# Mutating a nanobody against a polyketide cyclase

The target was a polyketide cyclase from Actinomycetota.

Target sequence: MAHVREPTTSETQTISVSIEREPAEVYRYLIDPRHLPVWAAGLAQSVEQRDGQWVVDSGDGEWTVEFAPENSYGVADHVVTRPDGATQLNPMRVLPNGRGSEVTFTLFRAEIGDDAAAWASLQETIATDLRVLRDTLEGAG

Starting nanobody, numbered sequentially along its chain: QVQLQESGGGLVQAGGSLRLSCAASGSTSGAIAMTWYRQAPGKQREWVATMLNNGDTEYASSVEGRFTLSRDNAKNTVYLQMNSLKPEDTAVYYCNLIKTLGPYWGQGTQVTVSS

Modelled complex:
């Protein structure tokens, strides 16, 4: 007998970029919060370390960012905490791809709901951030 | 931190018009979209209209042609002009600011359209 459950999962999208740099180099760059204003400008316009915590200024308050502990798996997950105490996990990973790297970012549709345009715009914003990360690391400029 | 304040709701006869405002206090830097949702009694919250950061707009089919978004960047305010209102437009209207760091919600404003 089947029982009916309301789903608790939401749509996700994993966005990726290939970067022609070794994974160790990409990982080291990515987990350093001081680089956030370079590639993730929507998250951080400036960043500083205060009392052992990384504090970002996104223009509407001071938020904290905490990366997963340094690891050999390329896990660059980070949690951002807003001034109101709300948190957001940004799951990221650096993987080998040939002699280079593949960087992933997973989005969860969750609170966006039926707003397809906002969902698409969020995906494009993250894709743009990843392209900036690639261009920065590859020195394209 | 960003806070959103809706205003402009009220009671109006069918065929009438209202303009809702959603004013943001604080910076909207990094905004992806400002979105209106509505919820009628006994119904699920429903998407109404979205203004993307680049100024593009999208509307639910139930309101397209009747509702129009605009914004005043100097006031950090998005407007929803609601024309040709119908009783089925009766709902609490919520604005929502979507940023990469999750959304901010307003408290809502009641719109009641009498037949």
């Amino acid at each position: 007998m089947a029982h009916v459950r309301e789903p608790t999962t939401s749509e996700t999208q994993t966005i990726s970029v290939s970067i022609e740099r070794e994974p160790a180099e990409v990982y080291r760059y990515l987990i350093d919060p001081r680089h956030l204003p370079v590639w993730a400008a929507g998250l951080a316009q400036s960043v500083e370390q205060r009392d052992g915590q990384w504090v970002v200024d996104s223009g509407d308050g001071e938020w904290t960012v905490e990366f997963a502990p340094e690891n050999s798996y390329g896990v660059a997950d980070h949690v951002v905490t807003r001034p109101d105490g709300a948190t957001q996990l940004n799951p990221m990973r650096v993987l080998p791809n040939g002699r280079g790297s593949e960087v992933t970012f997973t989005l969860f549709r969750a609170e966006i709901g039926d707003d397809a345009a906002a969902w698409a715009s969020l995906q494009e914003t993250i894709a743009t951030d990843l392209r900036v990360l690639r261009d920065t690391l590859e020195g394209a400029g | 931190q960003v806070q959103l304040q809706e205003s402009g709701g009220g009671l109006v006869q069918a065929g009438g018009s209202l303009r809702l405002s959603c004013a943001a206090s604080g910076s909207t830097s990094g905004a992806i979209a400002m979105t209106w949702y509505r919820q009628a009694p006994g119904k699920q919250r429903e998407w109404v209209a979205t203004m993307l950061n680049n100024g593009d707009t999208e509307y639910a089919s139930s309101v397209e042609g009747r509702f129009t978004l605009s914004r005043d960047n100097a006031k950090n305010t998005v407007y929803l002009q609601m024309n040709s209102l119908k009783p089925e437009d009766t709902a609490v209207y919520y604005c929502n600011l979507i940023k990469t760091l999750g959304p901010y919600w307003g408290q809502g404003t009641q719109v009641t359209v009498s037949s």

Every structure and outcome described here was computed, and none was measured in a laboratory.

## Round 1: G to L at position 30 and T to A at position 35

Mutating G to L at position 30 and T to A at position 35 gave a much poorer predicted binder than the starting design, which remained the template, the best design so far. In the nanobody's first binding loop, CDR1, G30 had only grazed target G42, while T35 had hydrogen-bonded to target D115. The mutant could not be placed reliably on the target. Leucine may have crowded the loop, and alanine had no hydroxyl to offer, but the two effects could not be separated.

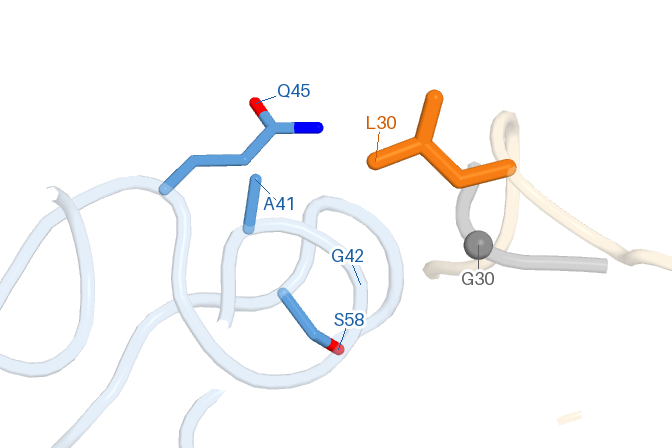
G to L at position 30, overlaid on the template's pose near target A41, G42, Q45 and S58, with the old side chain gray, the new one orange and target residues blue. Here and below, any dashes link polar atoms that lie close in one sampled model; the text counts only contacts that most of the models share.

## Round 2: Y to N at position 104

Predicted affinity decreased sharply with Y to N at position 104, in CDR3. The template's tyrosine had rested against target R82, whereas the mutant had no dependable modelled complex. An aromatic ring offers arginine a broad, flat surface, which the short amide probably could not replace.

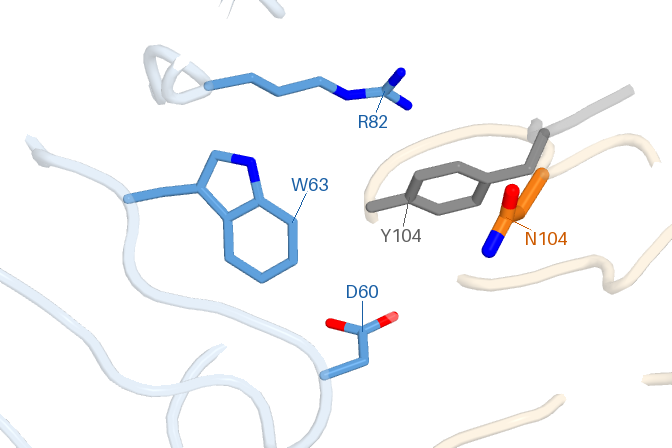
Y to N at position 104, with target D60, W63 and R82.

## Round 3: T to S at position 100

With T to S at position 100, the nanobody was expected to be a weaker binder. T100 had made a backbone hydrogen bond to target Q88, which serine could in principle also make, so that contact did not explain the result. The mutant's placement was uncertain, but threonine's extra methyl group may have helped with packing or loop shape.

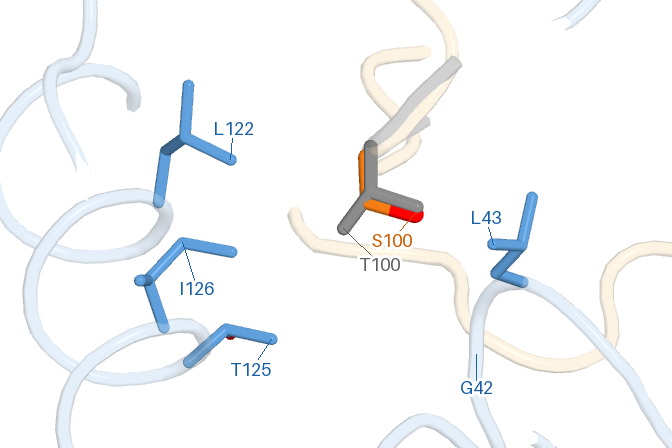
T to S at position 100, with target G42, L43, L122, T125 and I126.

## Round 4: Y to Q at position 104

Changing Y to Q at position 104 produced a far poorer predicted binder. The ring that had lain against target R82 was gone, and no convincing binding arrangement emerged. Glutamine reaches farther than asparagine, so extra length alone apparently could not make an amide suitable.

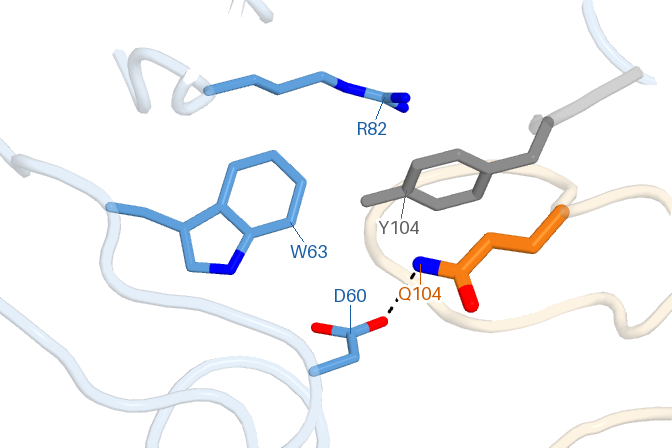
Y to Q at position 104, with target D60, W63 and R82.

## Round 5: Y to K at position 104

The mutation of Y to K at position 104 greatly decreased predicted affinity. Lysine's contacts could not be established. In the template's arrangement, it would have traded the ring beside target R82 for a flexible chain whose positive charge might repel the arginine.

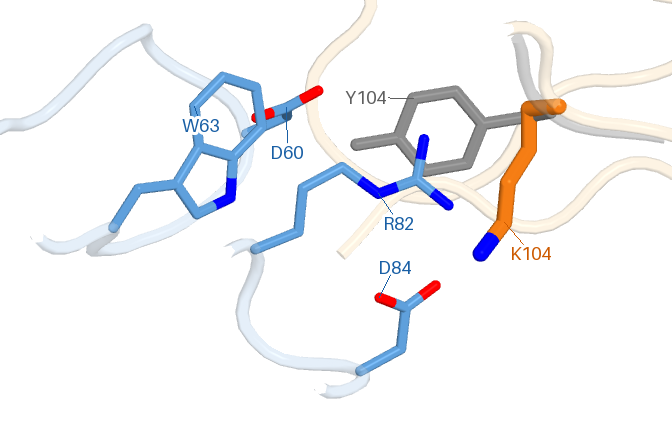
Y to K at position 104, overlaid on the template's pose near target D60, W63, R82 and D84.

## Round 6: Y to H at position 104

A nanobody with Y to H at position 104 was expected to be a much weaker binder. Histidine kept an aromatic ring, although a smaller and more polar one, yet the complex was again poorly defined. Together, the replacements suggested that packing against target R82 called for something closer to tyrosine's size and character.

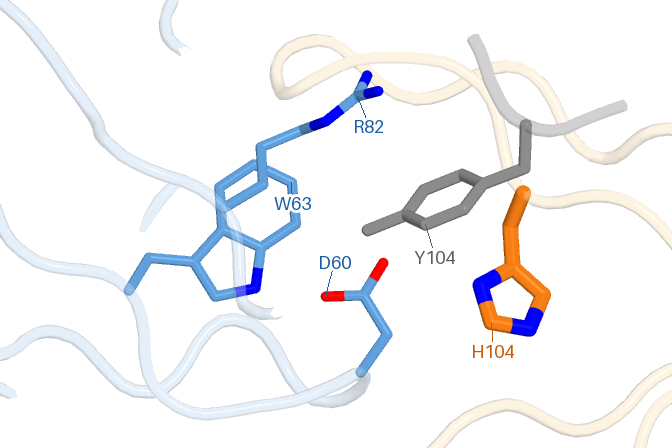
Y to H at position 104, with target D60, W63 and R82.

## Round 7: L to E at position 52

Mutating L to E at position 52, in CDR2, caused a large decrease in predicted affinity. Leucine had packed against target A117, and the mutant found no clear seat on the target. Alanine's methyl group cannot compensate a charge, so glutamate was probably ill suited to this nonpolar contact.

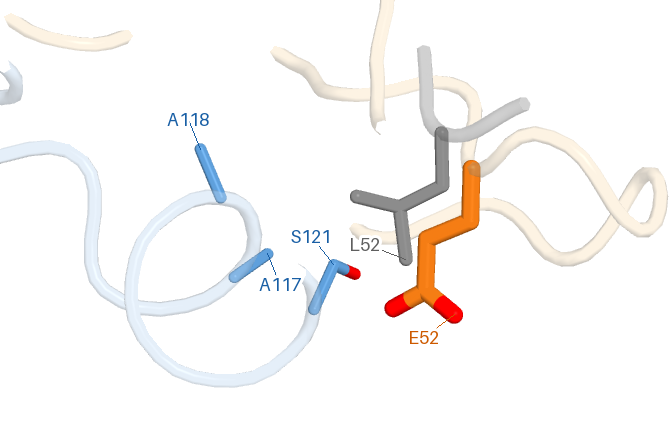
L to E at position 52, with target A117, A118 and S121.

## Round 8: P to V at position 103

Changing P to V at position 103 gave a better predicted binder, which became the template. Like proline, valine made a backbone hydrogen bond to target R82 and packed against target E111. The difference appeared next door, where the nanobody's Y104 gained a hydrogen bond to target D60. Proline restricts backbone geometry, so replacing it may have let CDR3 settle more favorably while keeping a small nonpolar side chain.

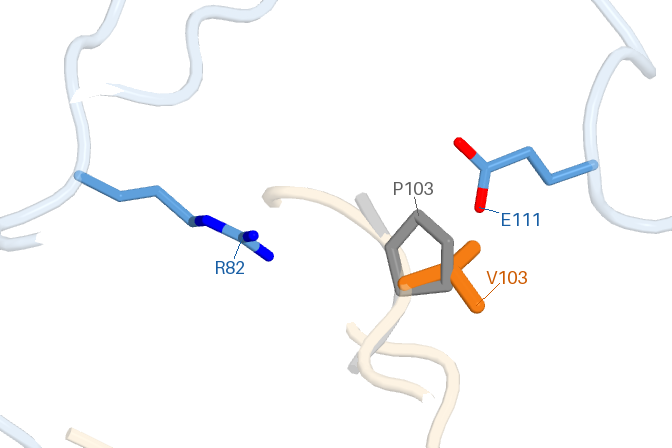
P to V at position 103, with target R82 and E111.

## Round 9: I to Y at position 32 and L to Y at position 101

Combining I to Y at position 32 with L to Y at position 101 decreased predicted affinity steeply. I32 had lain against S121, L122 and T125 on a target helix, and L101 against target L43, W63 and V80. No trustworthy arrangement was found for the mutant. Either tyrosine might have been too bulky, and this round could not distinguish between them.

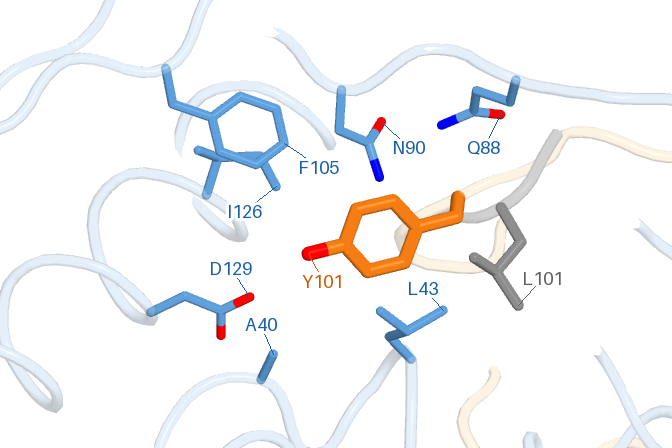
L to Y at position 101, with target residues including L43, Q88, N90 and F105.

## Round 10: N to D at position 53

Predicted affinity increased with N to D at position 53, and the mutation joined V103 in the template. Neither residue made a lasting contact with the target, so the contacts did not explain the gain. An indirect effect on CDR2 was possible.

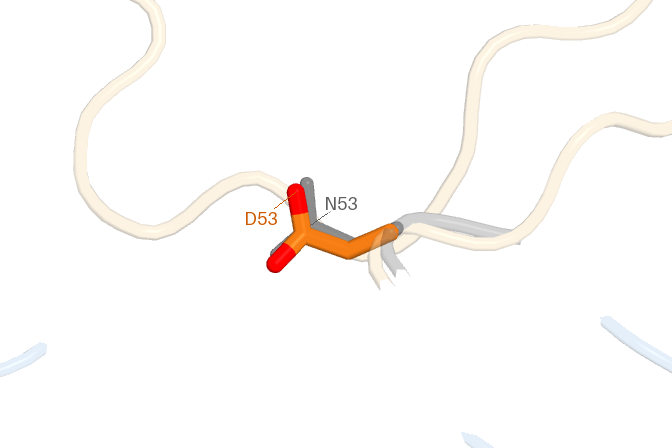
N to D at position 53, with no target residue near enough to be drawn.

## Round 11: K to P at position 99

The mutation of K to P at position 99 yielded a much poorer predicted binder. Lysine had formed a salt bridge with target D60, while the mutant's binding mode was unresolved. Proline both removed the positive charge and constrained the backbone, and either change could have been responsible.

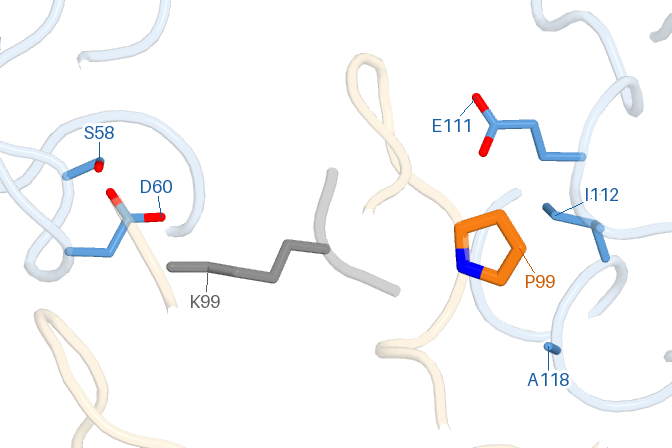
K to P at position 99, overlaid on the template's pose near target S58, D60, E111, I112 and A118.

## Round 12: T to V at position 35

With T to V at position 35, the design was expected to be a far weaker binder. Threonine's hydrogen bond to target D115 was no longer possible, and the mutant could not be positioned with confidence. Because valine has nearly the same shape, the result pointed to the hydroxyl as the important feature. This agreed with round 1, where alanine had also removed it.

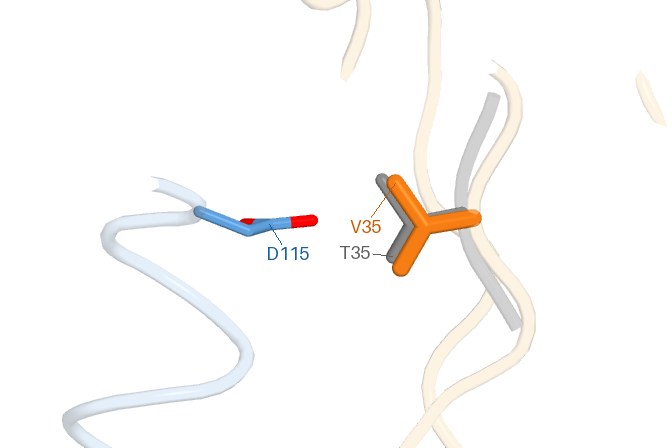
T to V at position 35, with target D115.

## Round 13: T to H at position 50

Changing T to H at position 50 decreased predicted affinity by a wide margin. T50 had both packed against and hydrogen-bonded to target D115, sharing that partner with the nanobody's T35. The mutant gave no reliable complex. Histidine can form hydrogen bonds too, but its ring may have been too large for the space.

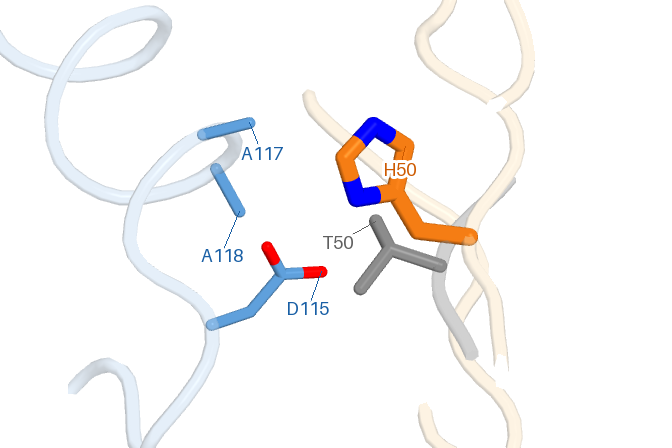
T to H at position 50, with target D115, A117 and A118.

## Round 14: E to F at position 58

Predicted affinity was essentially unchanged by E to F at position 58, and the template kept its glutamate. Both side chains leaned on target A117, suggesting that this position tolerated very different chemistry. The hydrogen bond from nanobody Y104 to target D60 disappeared without evident cost, a reason for caution in crediting it with the gain in round 8.

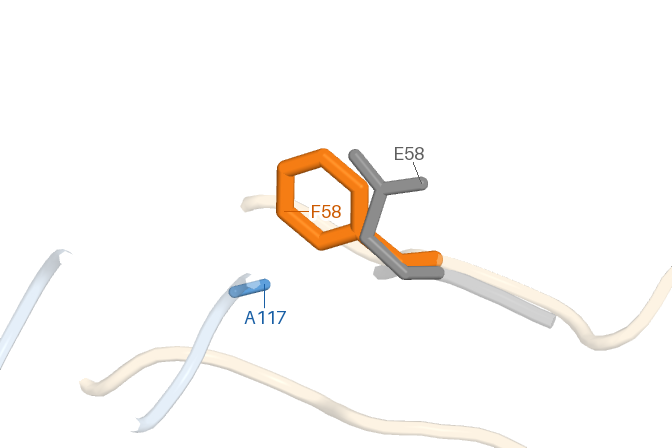
E to F at position 58, with target A117.

## Round 15: L to R at position 52 and V to N at position 103

Pairing L to R at position 52 with V to N at position 103 made a far poorer predicted binder. L52 had touched target A117, while V103 had packed against target E111 and made a backbone hydrogen bond to target R82. The new contacts were uncertain. Both mutations replaced nonpolar side chains with polar ones, and although the charge at position 52 recalled round 7, neither could be blamed alone.

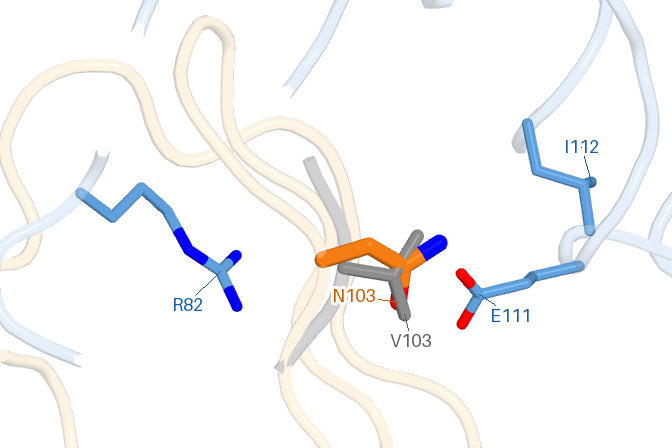
V to N at position 103, overlaid on the template's pose near target R82, E111 and I112.

## Round 16: S to F at position 29 and L to Y at position 101

With S to F at position 29 and L to Y at position 101, the nanobody was expected to be a much stronger binder, and both mutations entered the template. S29 had hydrogen-bonded to target Q45, whereas F29 spread across target G42, L43, A44, Q45 and S58. Y101 kept leucine's contacts with target L43 and W63, gave up V80 and added G42 and N90. Elsewhere, nanobody Q1 lost its packing with target P83, as did nanobody T100 with target T125.

The two rings probably covered the surface around target G42 and L43 more fully, although neither mutation was tested alone. Since Y101 was accommodated here, the tyrosine at position 32 became the likelier cause of the loss in round 9, though the designs also differed elsewhere.

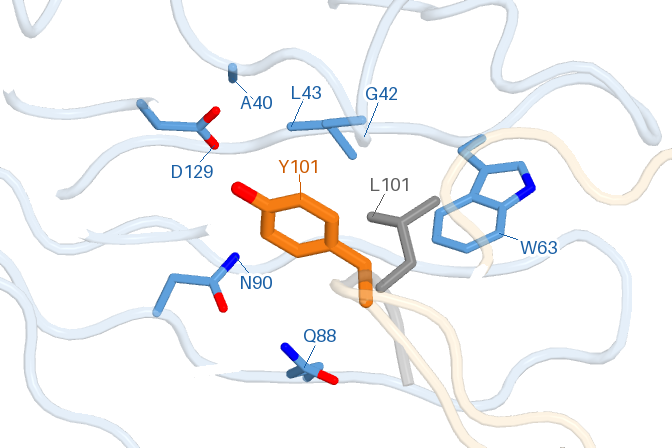
L to Y at position 101, with target residues including G42, L43, W63 and N90.

## Round 17: Y to R at position 101

Mutating Y to R at position 101 greatly decreased predicted affinity, so tyrosine was retained. Arginine still packed against target L43, W63 and N90, exchanged G42 for F105, and hydrogen-bonded to target H78. Nanobody I32 also gained contact with target A118, and nanobody T100 packed against target G42 and hydrogen-bonded to its backbone. These added contacts did not account for the loss. The cost of placing a charge in largely hydrophobic surroundings may have outweighed them.

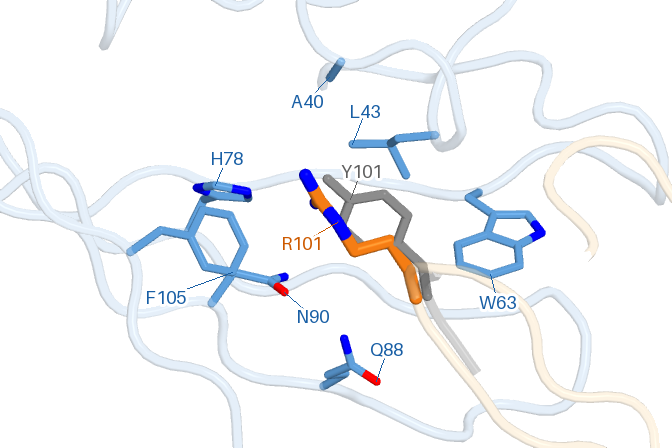
Y to R at position 101, with target residues including L43, W63, H78, N90 and F105.

## The final design and what the predictions favored

The best design overall came from round 16 and was a far better predicted binder than the start, with a confidently modelled interface. It carried S to F at position 29, N to D at position 53, L to Y at position 101 and P to V at position 103.

Final sequence: QVQLQESGGGLVQAGGSLRLSCAASGSTFGAIAMTWYRQAPGKQREWVATMLDNGDTEYASSVEGRFTLSRDNAKNTVYLQMNSLKPEDTAVYYCNLIKTYGVYWGQGTQVTVSS

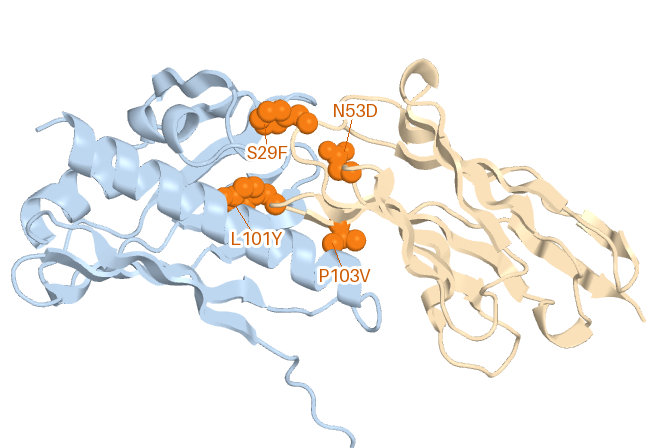
The whole final complex, with the target pale blue, the nanobody pale orange and the side chains that differ from the start as orange spheres.

The predictions favored a nanobody with aromatic residues at positions 29 and 101, taken as a pair, against the target surface around G42, L43 and W63. In CDR3 they also favored lysine at 99 opposite target D60, threonine over serine at 100, valine over proline at 103, and tyrosine at 104 against target R82. Target D115 appeared to call for small hydroxyl-bearing side chains at nanobody positions 35 and 50, and target A117 for a nonpolar one at 52. Aspartate was preferred at 53 for no visible reason, while 58 accepted either glutamate or phenylalanine.

The changes to avoid, according to the predictions, were removing the hydroxyl at 35, adding bulk at 50, introducing proline at 99, replacing the tyrosine at 104 with a polar or charged residue, and placing a charge at 52 or 101, where the target offered largely nonpolar partners.